# An antibody Fv against the helical face of ClpS

ClpS is an adaptor of the ATP-dependent Clp protease, and the version studied here came from a Bacteroidota bacterium. The site was a helical surface combining acidic, polar and hydrophobic side chains with a lysine at one edge.

Target sequence: MNEESGKKELSRQEKGNDDRGWSLILHNDDHHTFDFVIGSLMEVLDHSAEQAEQCAFIAHTKGKCLVKKGHRDALLHQQGELARKGLVVSMKS

Starting Fv: VH: EVQLQQSGAELVRAGSSVKMSCKASGYTITSYGMNWVKQRPGQGLEWIGYISPGRDEIKYNEKFKGKTTLTVDKSSSTAYMQLRSLTSEDSAVYFCARDRSFLPFLGMGYWGQGTTLTVSS VL: DIQMTQTTSSLSASLGDRVTISCRASQDIDNFLNWYQQKPDGTVSLLIYYASLLRSGVPSRFSGSGSGTDYSLTISNLEQEDIATYFCQQGKKYPRTFGGGTKLEIK

Here is the predicted structure of the unmutated complex.
Amino acid sequence: MNEESGKKELSRQEKGNDDRGWSLILHNDDHHTFDFVIGSLMEVLDHSAEQAEQCAFIAHTKGKCLVKKGHRDALLHQQGELARKGLVVSMKS
Amino acid sequence: EVQLQQSGAELVRAGSSVKMSCKASGYTITSYGMNWVKQRPGQGLEWIGYISPGRDEIKYNEKFKGKTTLTVDKSSSTAYMQLRSLTSEDSAVYFCARDRSFLPFLGMGYWGQGTTLTVSS
Amino acid sequence: DIQMTQTTSSLSASLGDRVTISCRASQDIDNFLNWYQQKPDGTVSLLIYYASLLRSGVPSRFSGSGSGTDYSLTISNLEQEDIATYFCQQGKKYPRTFGGGTKLEIK
Repeated sequence: MNEESGKKELSRQEKGNDDRGWSLILHNDDHHTFDFVIGSLMEVLDHSAEQAEQCAFIAHTKGKCLVKKGHRDALLHQQGELARKGLVVSMKS
Repeated sequence: EVQLQQSGAELVRAGSSVKMSCKASGYTITSYGMNWVKQRPGQGLEWIGYISPGRDEIKYNEKFKGKTTLTVDKSSSTAYMQLRSLTSEDSAVYFCARDRSFLPFLGMGYWGQGTTLTVSS
Repeated sequence: DIQMTQTTSSLSASLGDRVTISCRASQDIDNFLNWYQQKPDGTVSLLIYYASLLRSGVPSRFSGSGSGTDYSLTISNLEQEDIATYFCQQGKKYPRTFGGGTKLEIK
């Protein structure tokens, strides 16, 4: 039974916390309206309207925008949701 | 073409309230946010807050919450700022300033001439 | 709140000079930085928005640059009408905040 297993799982959780510091990057595309991008960021990333507007504006003017920092697994999920909406999104450490 | 005409200078007693106006012309007042900015003599600019009917937003600088109320009267194309419980610290020039864009982070593109408020004891 | 700092409060220069006014934000503002001119009569106008975009009707001798926390306004070929106080202002977060201003005088 299994203090050793519990210890390993706690170690894995603590080691999983070492994956923080990842970045989710939105890339400009010519296929989606400004309003669609804003809505997608608000829905998936829980941005305020102003945060989403600023990110969409940066992506449009500079080609890309960092839209969220966080833990790898959470950002992978959110990357998937945004990709399913047709947005071009990458991750970086 | 876009013009913001502010109400005239005010001399008021400490402890009272004042309501200033900013009459907009050359555009539809509900289409852009209207900011209010304070400037004490010889000092810099301080953002008080803004009202945007088109965005269903009113934002206040926390320093001015409780001190100020921002409103818009669509029928007269006029924005108002009310200041209450006046003290000598409220003596300043007050500007109204319209956002350049519907996006409220790309600068205040049109400024009124300012209203001078003097608070006496 | 994001603090905006203009360390130079007053600047003297000669007609025809190139002058640079600095502005620093207490945190990254993603180029959401605007520049205003206040003339001696108190009139305020927007010169530059989004760090480097020149407002329509503003002379091309004005330019803005910078990124992150550090921004600059440059006036080339200084003219008499450029006597004014210049303010930076961040649009990244609420409350909007201004730098303390830089008063430009002609020698």

Binder residues are marked HC (heavy chain) or LC (light chain) and numbered sequentially along each chain; unmarked residues belong to the target. The site ran from E50 and E53 through Q54, F57 and I58 to T61 and K62, with F34 nearby. All structures and outcomes here are a model's predictions, plausible but untested by experiment. Each candidate was built on, and compared with, the best design so far, called the incumbent.

## The light-chain loops and HC CDR3

The first candidate was LC K92R/R96W. LC K92 had made a backbone hydrogen bond to Q54, and LC R96 a salt bridge with E50. The pair was inferior by the score, and the model could not place it reliably. Tryptophan cannot form a salt bridge, a plausible cost, although the two changes were not separated.

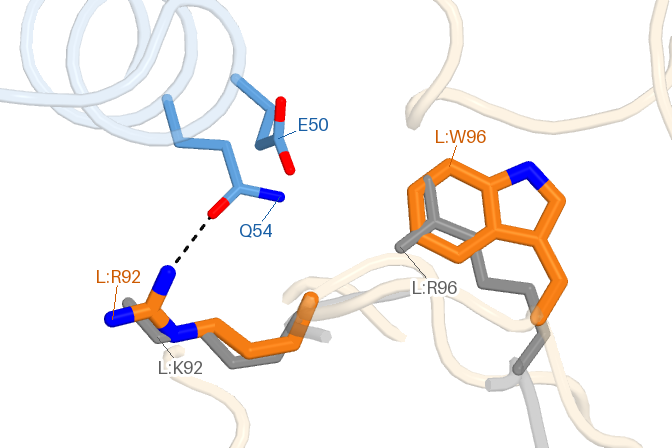
LC K92R/R96W near E50 and Q54, with old side chains in gray, new ones in orange and target residues in blue. These views use one predicted model apiece and draw its polar contacts as dashes; only those that persist from model to model count as bonds in the text.

LC F32M/Y94N replaced two aromatic residues. LC F32 had rested against Q54, F57 and I58, while LC Y94 lay against E50 and hydrogen-bonded to it. This candidate was expected to reduce affinity greatly. No dependable binding mode emerged, perhaps because neither flexible methionine nor short asparagine supplies the broad face of a ring.

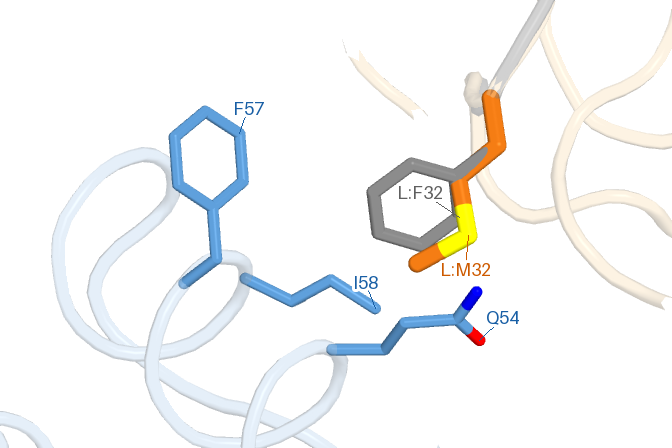
LC F32M beside Q54, F57 and I58, overlaid on the incumbent's pose.

HC L106F came next, together with LC F32L/Y50N/R96K. HC L106, LC F32 and LC Y50 had all touched F57; LC Y50 also met K62 and hydrogen-bonded to T61, and LC R96 paired with E50. By the score, the result was far inferior. Its placement was uncertain, and reshaping so much around F57 may have spoiled the fit.

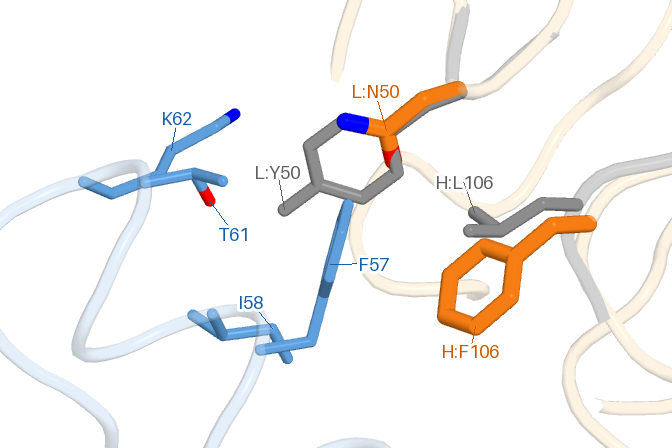
LC Y50N and HC L106F with F57, I58, T61 and K62, overlaid on the incumbent's pose.

In HC F105Y/LC Y50L, one change affected the ring that lay across E50, E53, Q54 and F57, and the other the tyrosine bonded to T61. A large reduction in affinity was predicted, with no trustworthy model of the complex. The added hydroxyl may have lacked room, or the removed tyrosine may have been missed.

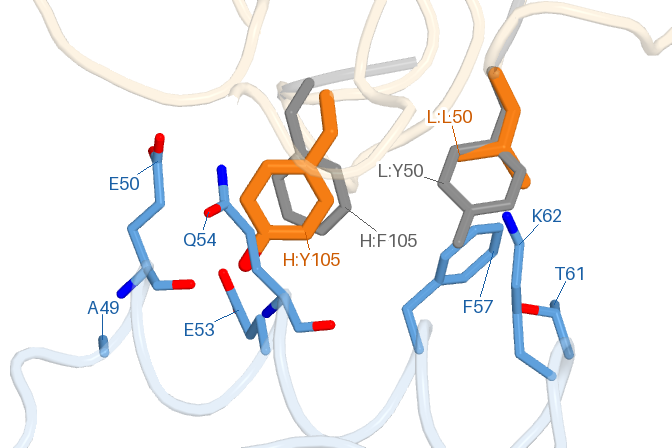
HC F105Y/LC Y50L along the stretch from A49 to K62, overlaid on the incumbent's pose.

LC N31V/F32Y changed an asparagine that only grazed K62 and the phenylalanine over Q54, F57 and I58. It proved far inferior by the score and gave no reliable pose. Even an extra hydroxyl might be awkward against this largely hydrophobic patch, though the valine could also have been responsible.

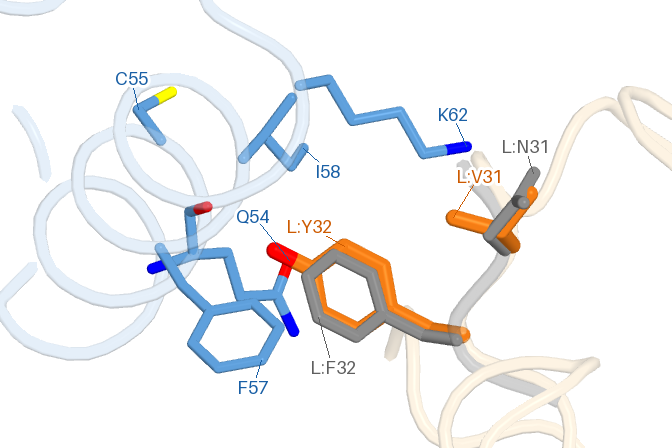
LC N31V/F32Y near Q54, F57, I58 and K62, overlaid on the incumbent's pose.

## The glutamate pair and the I58–K62 edge

HC P104R/LC D30L altered both ends of the site. The proline had scarcely reached E50 and E53, and the aspartate had leaned on I58. The candidate was expected to enhance affinity and became the incumbent. HC R104 formed salt bridges with both glutamates, while LC L30 met I58 with a hydrocarbon side chain in place of a charged one. Either improvement in chemical match could have contributed.

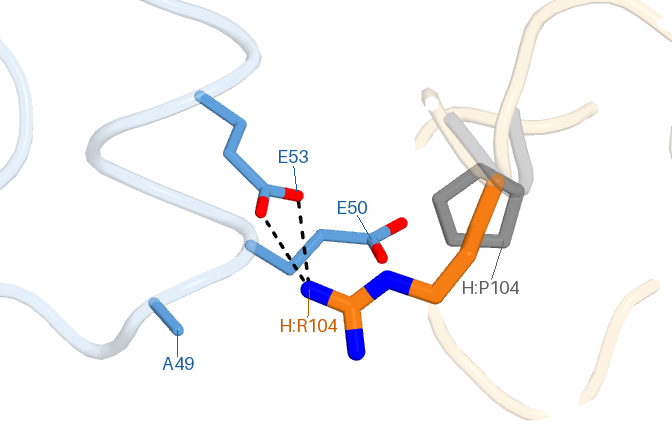
HC P104R beside A49, E50 and E53.

LC N31W/F32S again involved the residue skimming K62 and the ring covering Q54, F57 and I58. Predicted affinity fell sharply, and the binding mode was left unresolved. Serine probably left the hydrophobic patch uncovered, and a bulky tryptophan next door evidently did not compensate.

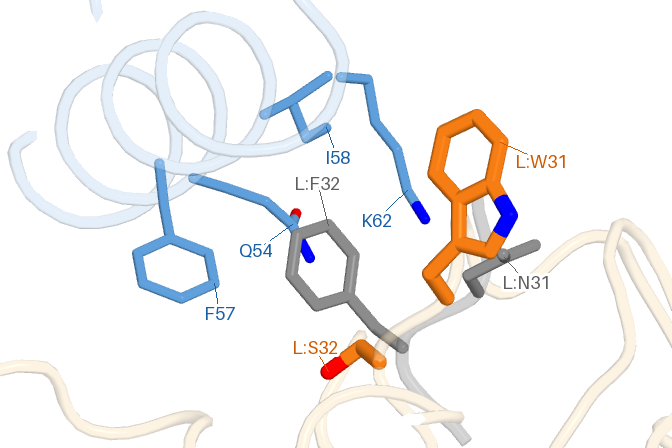
LC N31W/F32S with Q54, F57, I58 and K62.

LC Y94K stood alone, replacing the tyrosine that both packed against E50 and donated a hydrogen bond to it. It was inferior by the score. The lysine did form a salt bridge with E50, but HC R104 lost its own. The two cations may have competed for one carboxylate, so that the ring's packing was given up for little return.

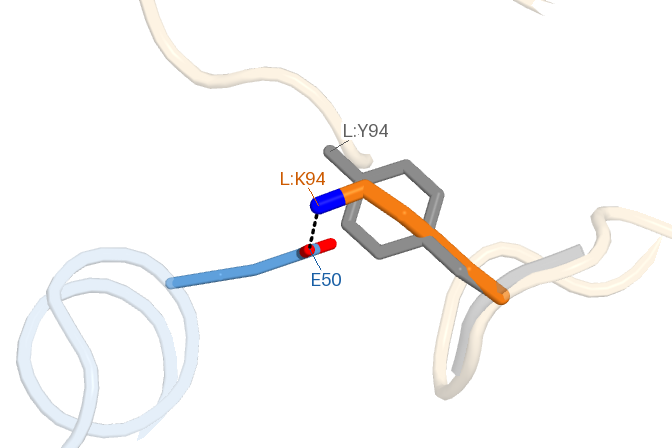
LC Y94K next to E50.

Another single change, LC N31D, put a carboxylate where asparagine had been in marginal contact with K62. Enhanced affinity was predicted, and the change was carried forward. LC D31 formed a salt bridge with K62. Since aspartate and asparagine are nearly the same size, the gain most likely came from charge complementarity.

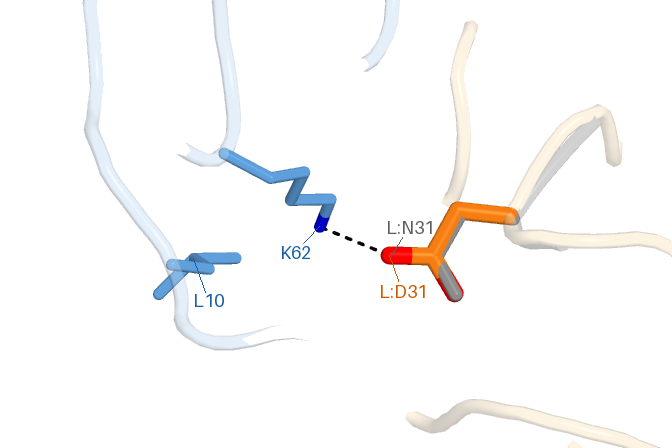
LC N31D with K62 and L10, the earlier binder overlaid on the new pose.

## HC CDR3 and the contacts at F57 and E50

HC F102G removed a ring that had no lasting contact with the target. The score placed this candidate below the incumbent. Glycine made no contact either, and the salt bridge from HC R104 to E50 disappeared. The phenylalanine may have supported the shape of the loop, which glycine would leave more flexible.

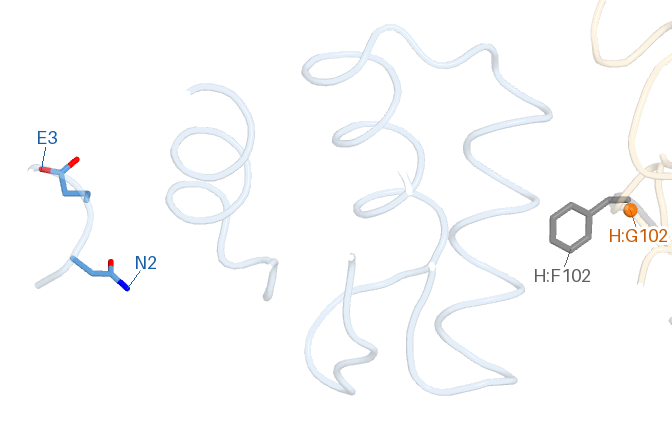
HC F102G, shown with N2 and E3 of the target.

HC S101N/LC Y50W combined a change at a serine lacking steady target contacts with one at the tyrosine that touched F57 and K62 and bonded to T61. It was expected to reduce affinity. HC N101 remained out of contact, while LC W50 packed against F57, T61 and K62 without the hydrogen bond. The larger ring perhaps could not make up for the hydroxyl, though an indirect effect of the asparagine was possible.

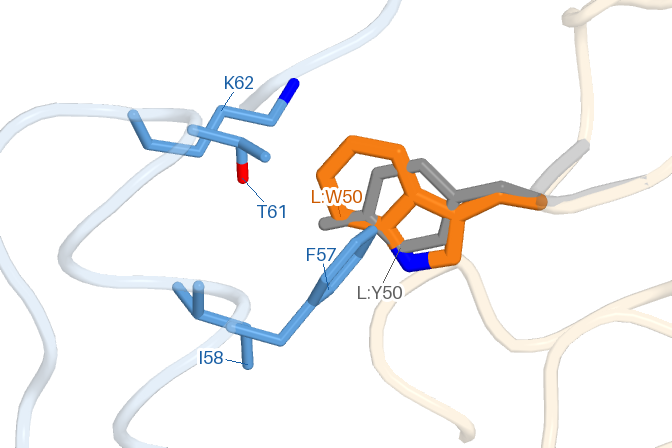
LC Y50W with F57, I58, T61 and K62, the earlier binder overlaid on the new pose.

HC L106N/LC Y94K exchanged the leucine against F57 and the tyrosine at E50. This pairing was far inferior by the score and could not be positioned with confidence. LC Y94K alone had cost less on an earlier incumbent, which suggested that a polar amide beside F57 added to the penalty.

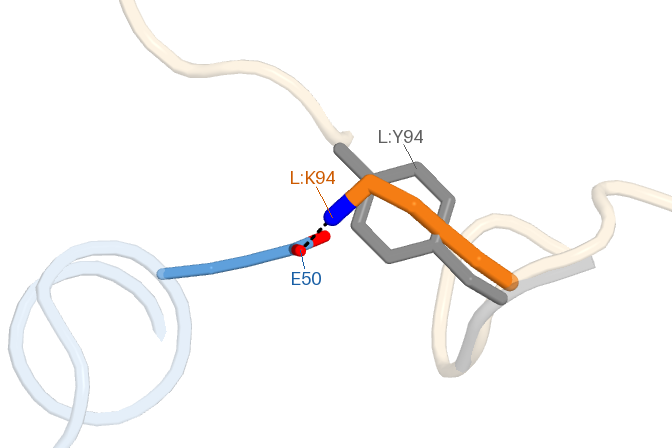
LC Y94K and the target's E50.

LC Y50L/R96N took away the tyrosine at F57, T61 and K62 along with the arginine paired with E50. The model predicted a steep reduction in affinity and offered no convincing arrangement. Leucine cannot hydrogen-bond through its side chain and asparagine has no charge, so polar anchors were probably lost at both ends of the site.

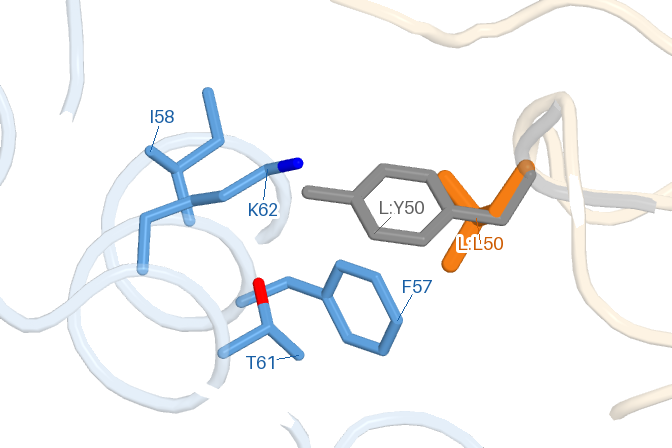
LC Y50L near F57, I58, T61 and K62, overlaid on the incumbent's pose.

With LC Y94D, the tyrosine bonded to E50 became an aspartate. The candidate was far inferior by the score. Two negative charges now sat close together, and the disturbance spread: HC L103 left F34, HC R104 lost its salt bridge with E53, and HC F105 no longer packed against E50. Repulsion, added to the loss of the ring, probably explained why aspartate fared worse than lysine.

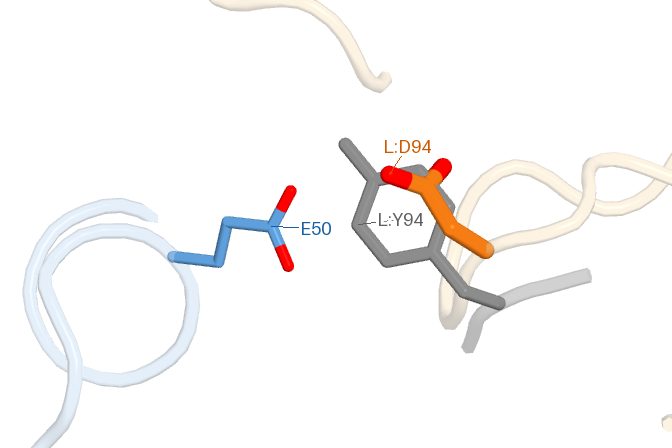
LC Y94D facing E50.

## The loop tip at E50 and the rim at Q54

HC Y32F/R104T changed a tyrosine with no steady target contact and the arginine that bridged E50 and E53. Superior by the score, it became the incumbent. HC F32 stayed out of contact, HC T104 hydrogen-bonded to E50, and HC F105 ceased to pack against that glutamate. The contacts did not readily explain the gain. A compact donor may have sufficed where LC R96 and HC R55 already paired with the glutamates, or HC F32 may have helped indirectly.

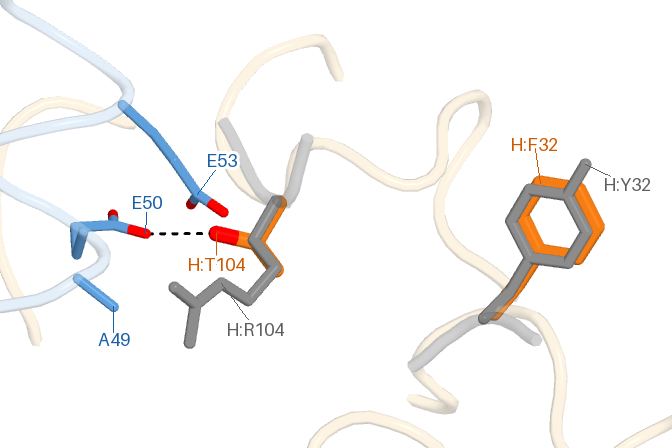
HC R104T and HC Y32F, shown with A49, E50 and E53.

LC K92H replaced a lysine that had engaged Q54 through its backbone. The score was essentially unchanged, and the incumbent stayed. Histidine kept the backbone bond and added another hydrogen bond to Q54, which may have been worth little in competition with water.

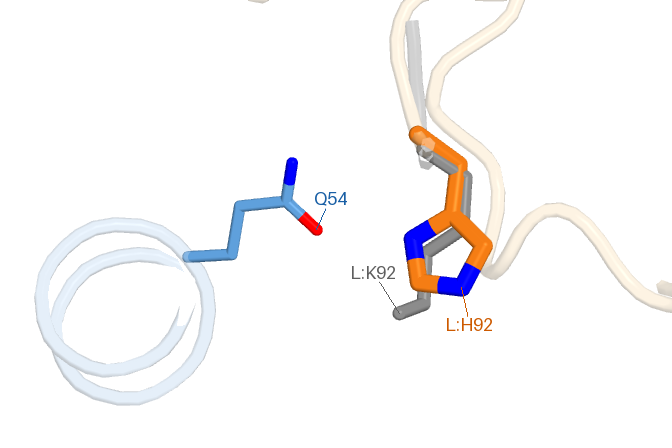
LC K92H beside Q54.

HC T104P/LC K92H repeated that change at Q54 and restored proline in place of the threonine bonded to E50. Reduced affinity was predicted. LC H92 bonded as before, but HC P104 only brushed the glutamates; HC F105 regained E50 and HC L103 lost its packing against F57. Because the histidine alone had been neutral, the proline, which cannot donate a hydrogen bond, was the likely cause.

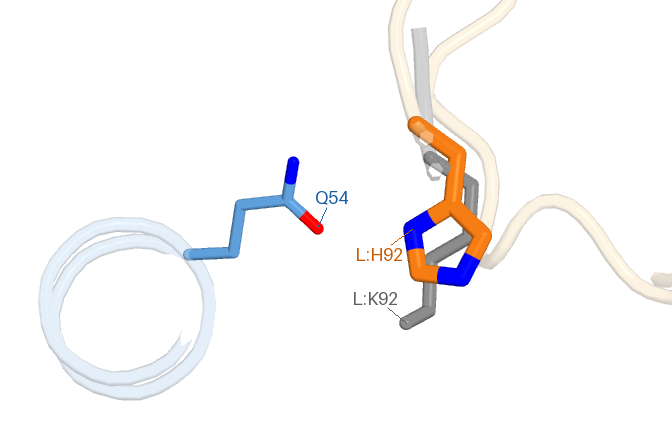
LC K92H with the target's Q54.

HC D56N/D99N joined LC R55H/K92H in another candidate. Of the old residues, only LC K92 had a steady target contact, its backbone bond to Q54. The combination was expected to enhance affinity and was retained. LC H92 again made its extra bond, and the other three remained out of contact. Given the histidine's neutral result alone, the gain may have arisen from altered loop conformation or long-range electrostatics, but the contacts could not settle this.

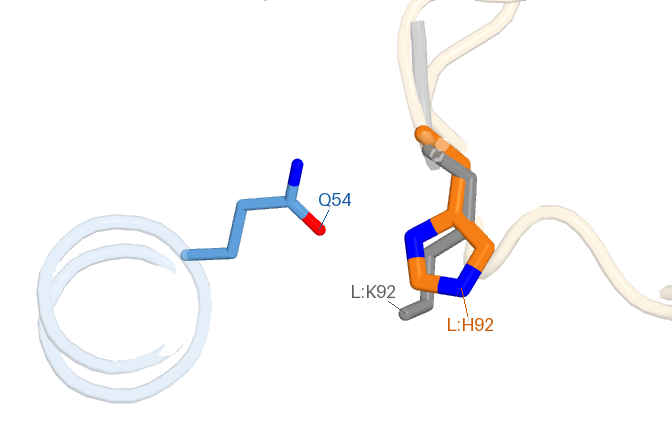
LC K92H and its neighbor Q54 on the target.

## The interface as a whole

That candidate was the best overall, far superior to the start by the score and with a confidently modelled interface. It carried HC Y32F/D56N/D99N/P104T and LC D30L/N31D/R55H/K92H.

Final Fv: VH: EVQLQQSGAELVRAGSSVKMSCKASGYTITSFGMNWVKQRPGQGLEWIGYISPGRNEIKYNEKFKGKTTLTVDKSSSTAYMQLRSLTSEDSAVYFCARNRSFLTFLGMGYWGQGTTLTVSS VL: DIQMTQTTSSLSASLGDRVTISCRASQDILDFLNWYQQKPDGTVSLLIYYASLLHSGVPSRFSGSGSGTDYSLTISNLEQEDIATYFCQQGHKYPRTFGGGTKLEIK

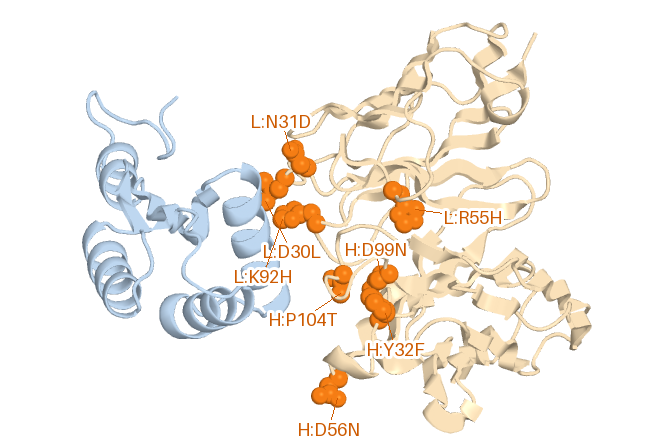
The final complex, with the target in pale blue, the binder in pale orange and side chains that differ from the start as orange spheres.

The predictions favored a hydrophobic center around F57 and I58, built from phenylalanines at HC 105 and LC 32 and leucines at HC 103, HC 106 and LC 30. Tyrosines suited LC 50 and LC 94, where each combined packing with a hydrogen bond, to T61 and E50 respectively. The acidic end was served by LC R96 at E50, HC R55 at E53 and a hydrogen-bond donor at HC 104, threonine in the best design. At the other end, K62 favored aspartate at LC 31, while Q54 accepted the backbone bond of either lysine or histidine at LC 92.

The model disfavored an acid or a lysine at LC 94, proline at HC 104 and glycine at HC 102. Every candidate that altered LC F32, LC Y50, LC R96, HC F105 or HC L106 also fared worse, although always in company with other changes. The predicted gains came from leaving that core intact and adjusting the residues around it.